The target is a HEPN domain-containing protein from Verrucomicrobiota.

Target sequence: MGVELYPTVRAWLTRARNDLANAEFTAGHRSDLFDTVVYHCQQAAEKAMKSYLVSEGLAIPKTHDVGKLVELAAAKHAEFSRLQQIADAITPLATEFRYPADDEAPMPTAQQTHDALAAARRIYEFVLSVLPAETHPV

Starting minibinder: HSFRERIREEIEDLEDELEDAESMLRRLRRLLEKAREAIRASGGDPGDRAYYEFLARVIRKLERRIRALRAEIRFLRSLL

All structures and binding effects described here were computed, not measured.

## Mutant 1: R65N

Binder R65, on helix 2, lay against target Y99. R65N yielded a binder predicted to grip about as firmly as the parent, which was retained. Asparagine kept the contact and added a hydrogen bond, suggesting that Y99 needed no positively charged partner here.

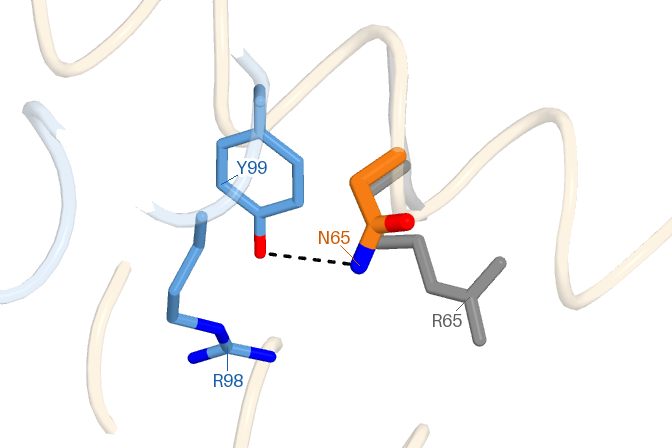
R65N beside target R98 and Y99, with the old side chain gray, the new one orange and the target's residues blue. Here and below, any dashes link polar atoms that lie close in one sampled model; the text counts only contacts that most of the models share.

## Mutant 2: R27N

On helix 1, binder R27 touched target G67 and formed salt bridges with target D65, E71 and D88. The predicted consequence of R27N was weakened binding, and the edit was dropped. No reliable placement emerged; presumably a short, neutral amide could neither span nor balance that acidic cluster.

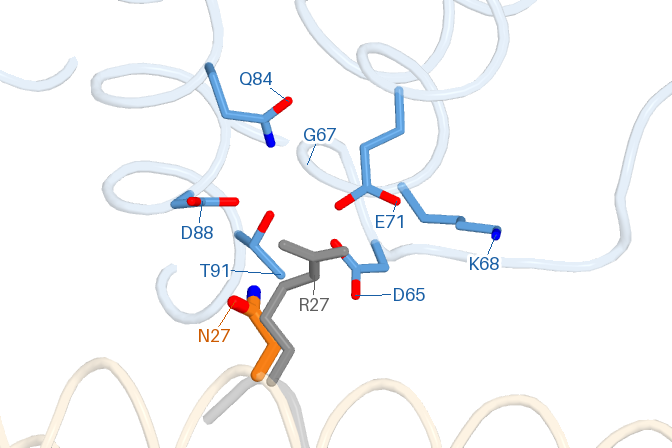
R27N with target D65, E71 and D88.

## Mutant 3: D16N

Binder D16, on helix 1, made a salt bridge with target K62. Per the model, D16N probably left recognition intact, and the parent stayed. Asparagine only grazed the lysine, so this ion pair apparently contributed little.

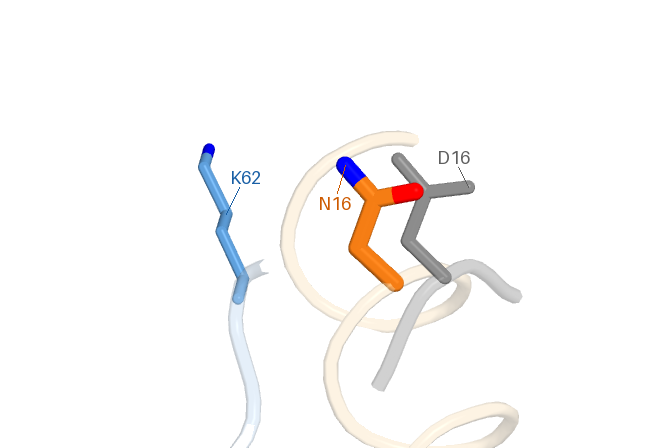
D16N near target K62.

## Mutant 4: L28T

Binder L28, on helix 1, rested against target P92. L28T was predicted to be strongly beneficial and became the parent. Threonine hardly reached P92, but binder D20 gained a hydrogen bond to the target's H64 backbone, binder S23 gained one to target D65, and binder R27 pressed against target D88. The smaller side chain may have let the helix settle closer.

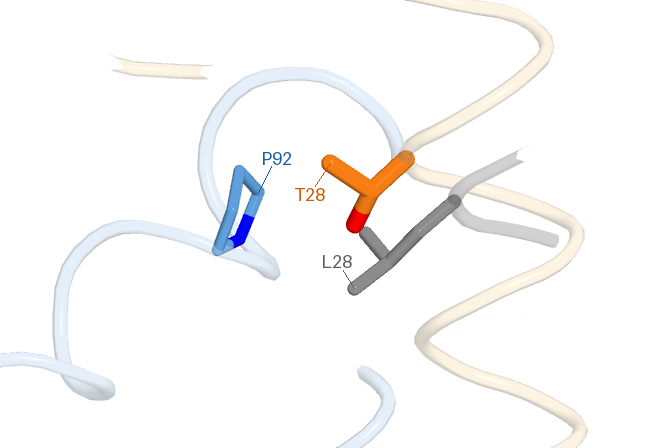
L28T next to target P92.

## Mutant 5: S23M

Binder S23, on helix 1, hydrogen-bonded to target D65. S23M gave a binder expected to hold far less firmly than the parent, and was discarded. Methionine lay against target D65 and K68 without that bond, probably crowding a carboxylate better served by a small hydroxyl.

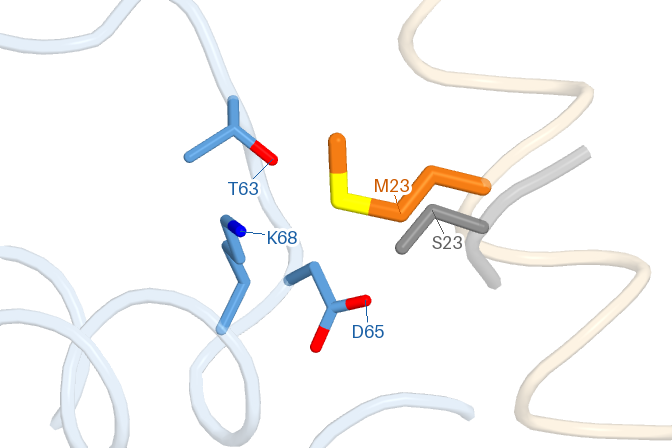
S23M with target T63, D65 and K68.

## Mutant 6: D20S

Binder D20, on helix 1, hydrogen-bonded to target T63 and the H64 backbone. The computed consequence of D20S was strengthened binding, and this mutant became the parent. Serine kept both bonds, while binder S23 nestled against target D65. Removing a negative charge near D65 may have helped.

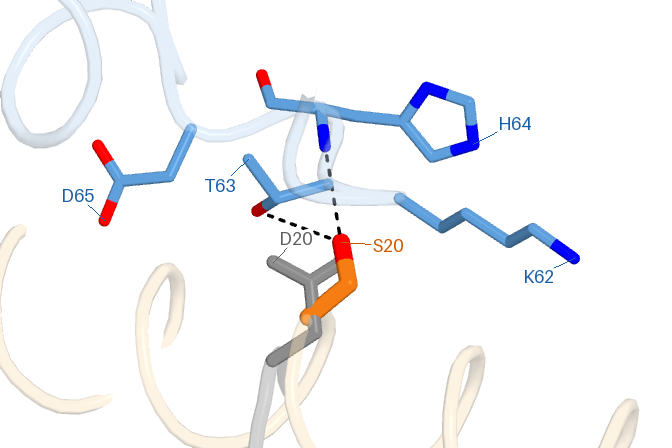
D20S beside the target loop from K62 to D65.

## Mutant 7: S23N/L31G

On helix 1, binder S23 bonded to target D65, and binder L31 contacted target D88 and P92. Per the model, S23N/L31G probably impaired recognition severely, and the parent stood. The mutant could not be placed with confidence. Glycine removes a packing surface and destabilizes helices, while asparagine is bulkier than serine; either could have been responsible.

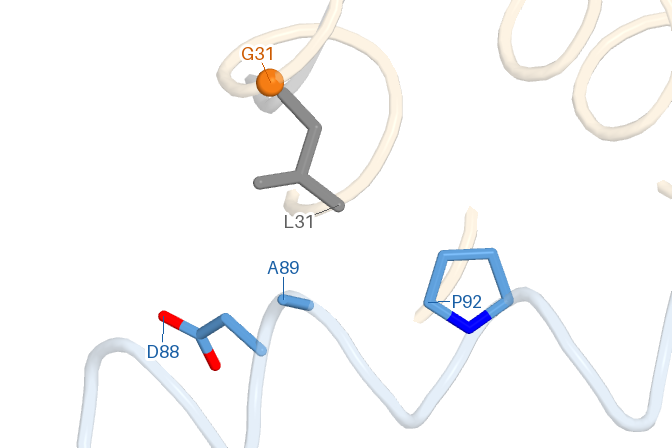
L31G with target D88, A89 and P92.

## Mutant 8: R64K

Binder R64, on helix 2, had no lasting contact with the target. R64K was likely neutral for binding and was not adopted. Lysine just brushed target D102, consistent with a conservative swap at the interface's edge.

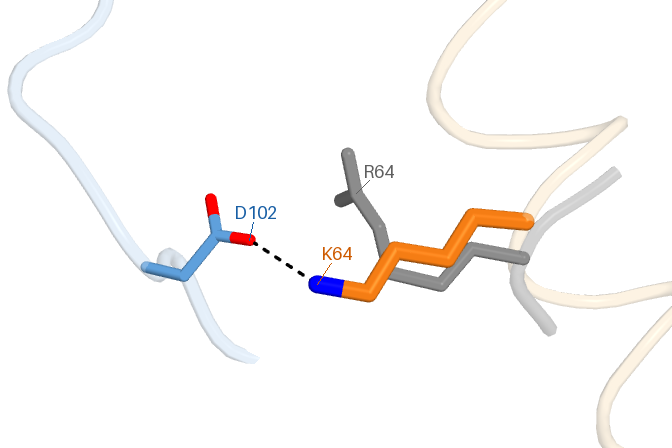
R64K near target D102.

## Mutant 9: V58T

Binder V58, on helix 2, sat against target P92 and T95. V58T produced a binder with about the same predicted grip, leaving the parent in place. Threonine, branched and sized like valine, kept both contacts, so shape seemed to matter more than polarity.

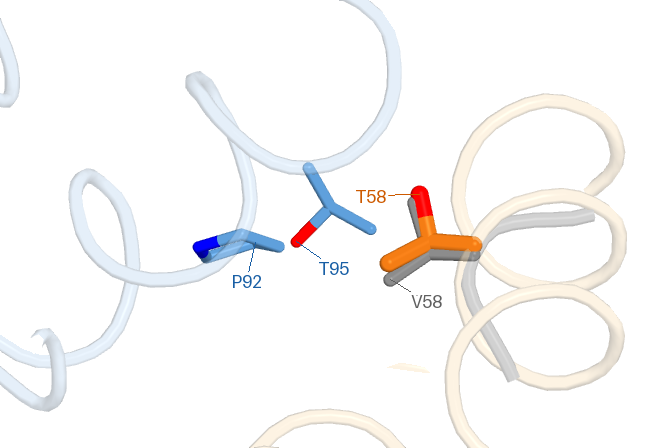
V58T with target P92 and T95.

## Mutant 10: D16M/R57M

Binder D16 paired with target K62, while binder R57, on helix 2, paired with target E96 and touched P106. The predicted consequence of D16M/R57M was greatly weakened binding, and neither edit was kept. The methionines touched target K62 and A105, respectively, but both salt bridges vanished, as did binder K61's hydrogen bond to the target's E96 backbone. Since D16N had been tolerated, R57M was the likelier cause, though it was not tested alone.

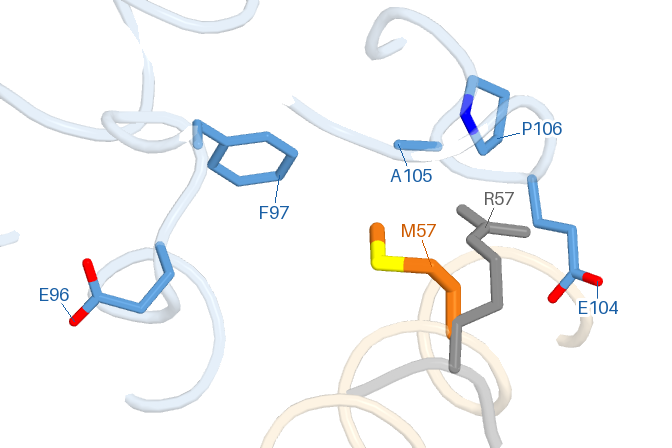
R57M with target E96, A105 and P106.

## Mutant 11: R27Y

Binder R27 still bridged target D65, E71 and D88, and also lay along G67 and T91. Per the model, R27Y probably damaged recognition badly, so arginine stayed. The binding geometry was uncertain. Tyrosine is long but uncharged, suggesting that reach alone could not satisfy the acidic cluster.

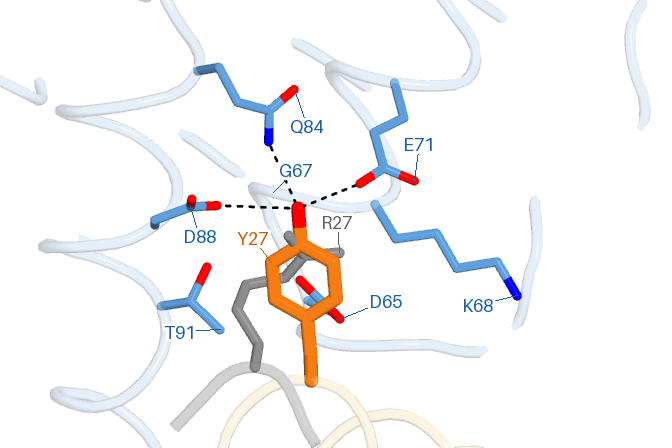
R27Y among target D65, E71, D88 and T91.

## Mutant 12: D13N/L31D

On helix 1, binder D13 only skimmed target K62, while binder L31 contacted target D88 and P92. D13N/L31D was predicted to be highly detrimental and was set aside. No dependable complex resulted. An aspartate facing target D88 would plausibly be repelled, although the two edits were not separated.

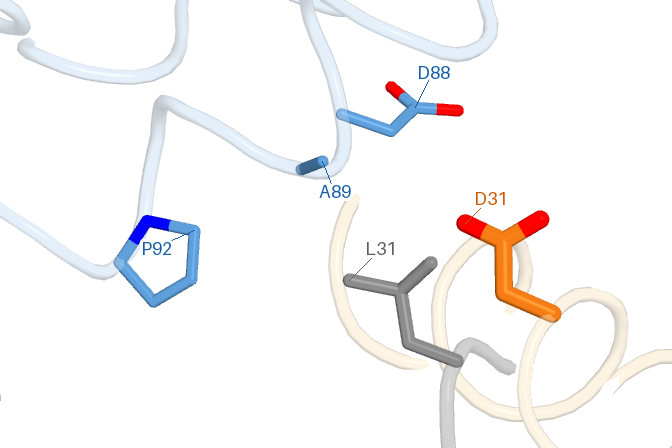
L31D with target D88, A89 and P92.

## Mutant 13: L31M/K61Y

Binder L31 touched target D88 and P92. Binder K61, on helix 2, lay against target T95, formed a salt bridge with E96 and hydrogen-bonded to the E96 and Y99 backbones. L31M/K61Y yielded a binder predicted to grip far less firmly, and was not carried forward.

Methionine kept leucine's contacts and added target A89. Tyrosine touched target T95, R98 and Y99 but made none of lysine's polar bonds, and binder R57 lost its salt bridge to target E96 too. The disruption pointed toward K61Y without isolating it.

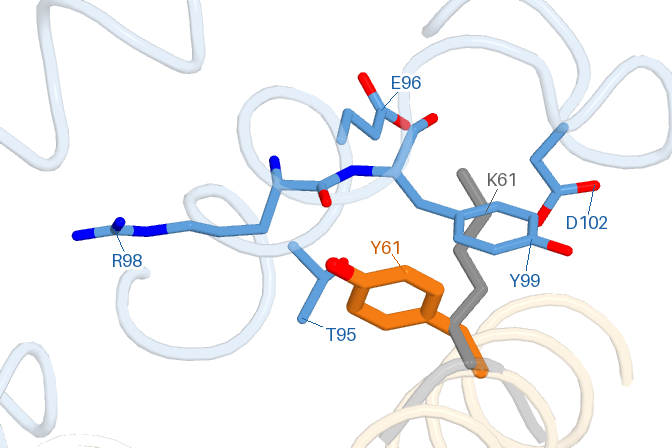
K61Y with target T95, E96, R98 and Y99.

## Mutant 14: R27W/K61S

Binder R27 engaged target D65, E71 and D88, and binder K61 engaged target E96 and the nearby backbone. The expected consequence of R27W/K61S was much weaker binding, and the parent remained. The mutant found no convincing position. Each helix had lost a positive charge facing acidic residues, a plausible cause that could not be apportioned between the edits.

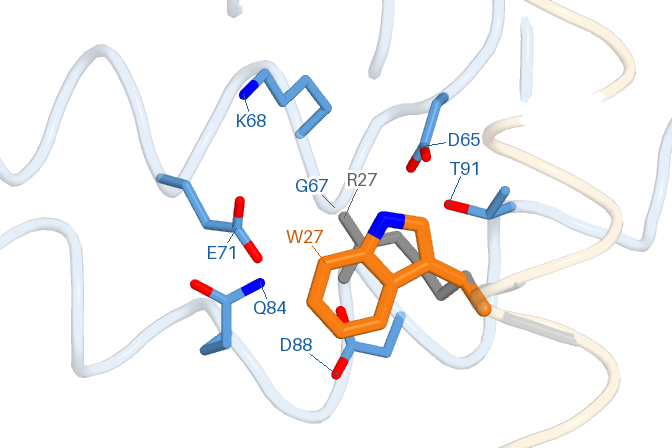
R27W, laid onto the parent's pose, with target D65, E71 and D88.

## Mutant 15: M24I/F75R

Binder M24, on helix 1, fitted against target H64, D65 and T91; binder F75, on helix 2, made no persistent target contact. Per the model, M24I/F75R probably enhanced recognition, and both edits entered the parent. Isoleucine kept methionine's partners, arginine stayed clear of the target, and binder F54 left target P92. These contacts did not explain the gain, and neither edit could be credited alone.

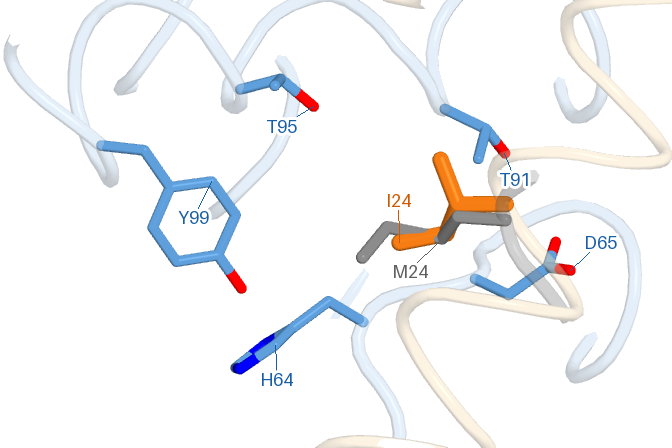
M24I with target H64, D65 and T91.

## Mutant 16: L62F

Binder L62, on helix 2, leaned on target T95. L62F was likely detrimental to binding and was dropped. Phenylalanine additionally reached target Y99, but binder K61 lost its hydrogen bond to the target's E96 backbone. The ring may have displaced a more useful interaction.

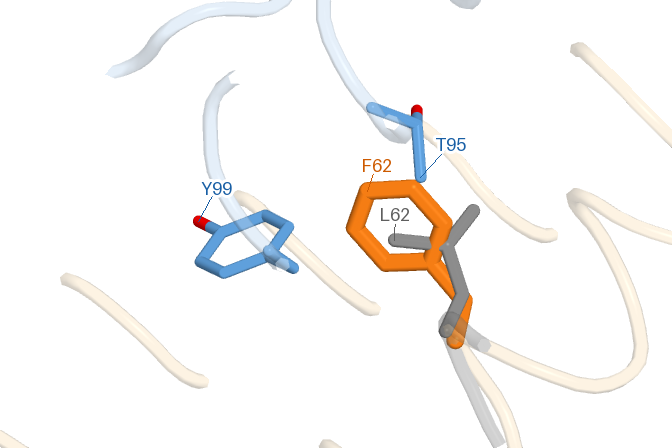
L62F with target T95 and Y99.

## Mutant 17: L31V

Binder L31 again lay against target D88 and P92. L31V gave a binder expected to hold about as firmly as the parent, which was kept. Valine retained only D88, while binder T28 and L55 picked up target P92, perhaps compensating for the shorter side chain.

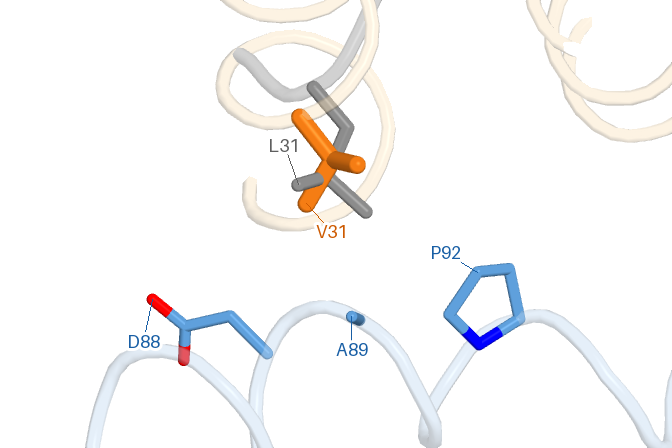
L31V beside target D88, A89 and P92.

## Mutant 18: V58Y

In this parent, binder V58 contacted target T95. The modelled consequence of V58Y was sharply weakened binding, so valine stayed. Tyrosine met target P92 instead, and binder K61 lost its hydrogen bonds to the target's E96 and Y99 backbones. Given that threonine had been tolerated, bulk was the probable cause.

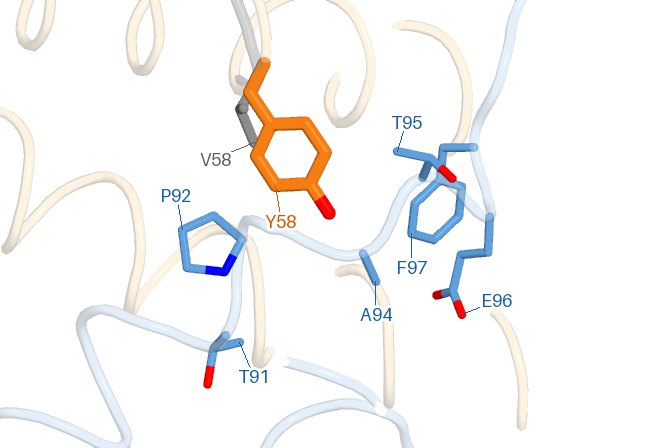
V58Y with target P92, T95 and E96.

## Mutant 19: R27H

Binder R27 retained its salt bridges to target D65, E71 and D88. Per the model, R27H probably impaired recognition greatly, and it was discarded. Histidine hydrogen-bonded to D65 and D88 but formed no salt bridges and missed E71. Short and mostly uncharged, it apparently could not replace arginine's charge and reach.

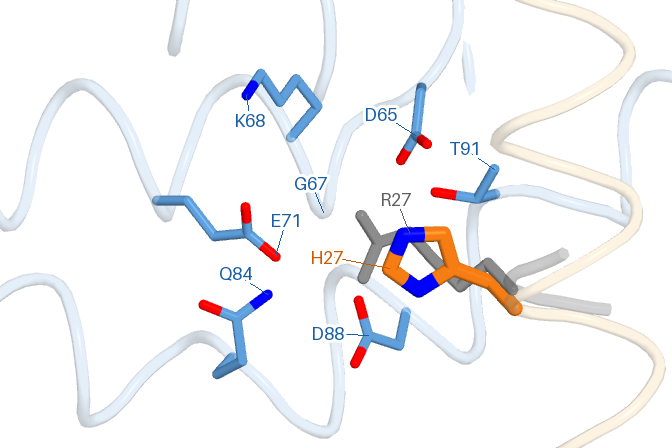
R27H with target D65, E71 and D88.

## The resulting design

The best design was mutant 15, carrying D20S/M24I/L28T/F75R. It was predicted to bind far better than the starting minibinder, with a confidently modelled interface.

Final sequence: HSFRERIREEIEDLEDELESAESILRRTRRLLEKAREAIRASGGDPGDRAYYEFLARVIRKLERRIRALRAEIRRLRSLL

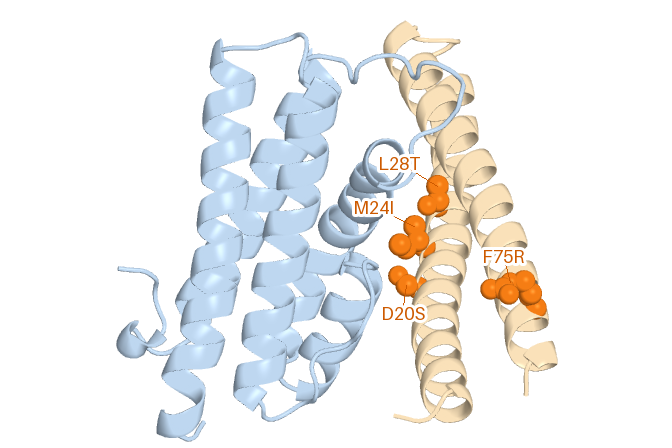
The whole final complex, with the target pale blue, the binder pale orange and the side chains that differ from the start as orange spheres.

## What the target wants

The predictions favored long, positive side chains opposite the target's acidic patches. The clearest case was binder R27, facing target D65, E71 and D88, where every replacement lowered predicted binding. Binder R57 and K61 appeared to play a similar role around target E96, although they were only changed alongside other edits.

Along the target's T63–D65 loop, the predictions favored small hydrogen-bonding residues at binder positions 20 and 23, with a hydrophobic side chain at 24. Facing target P92 and T95, modest sizes did best: threonine at binder 28, leucine or valine at 31, valine or threonine at 58, and leucine at 62. Binder positions 16, 64 and 65 tolerated the polar swaps tried.

The predictions argued against removing the central positive charges, adding bulk at binder 23, or placing aromatic rings at 58 and 62, and less certainly against glycine or aspartate at 31. A larger side chain could make new contacts while costing hydrogen bonds, and the largest predicted gain came from a smaller one whose neighbors then engaged the target more closely.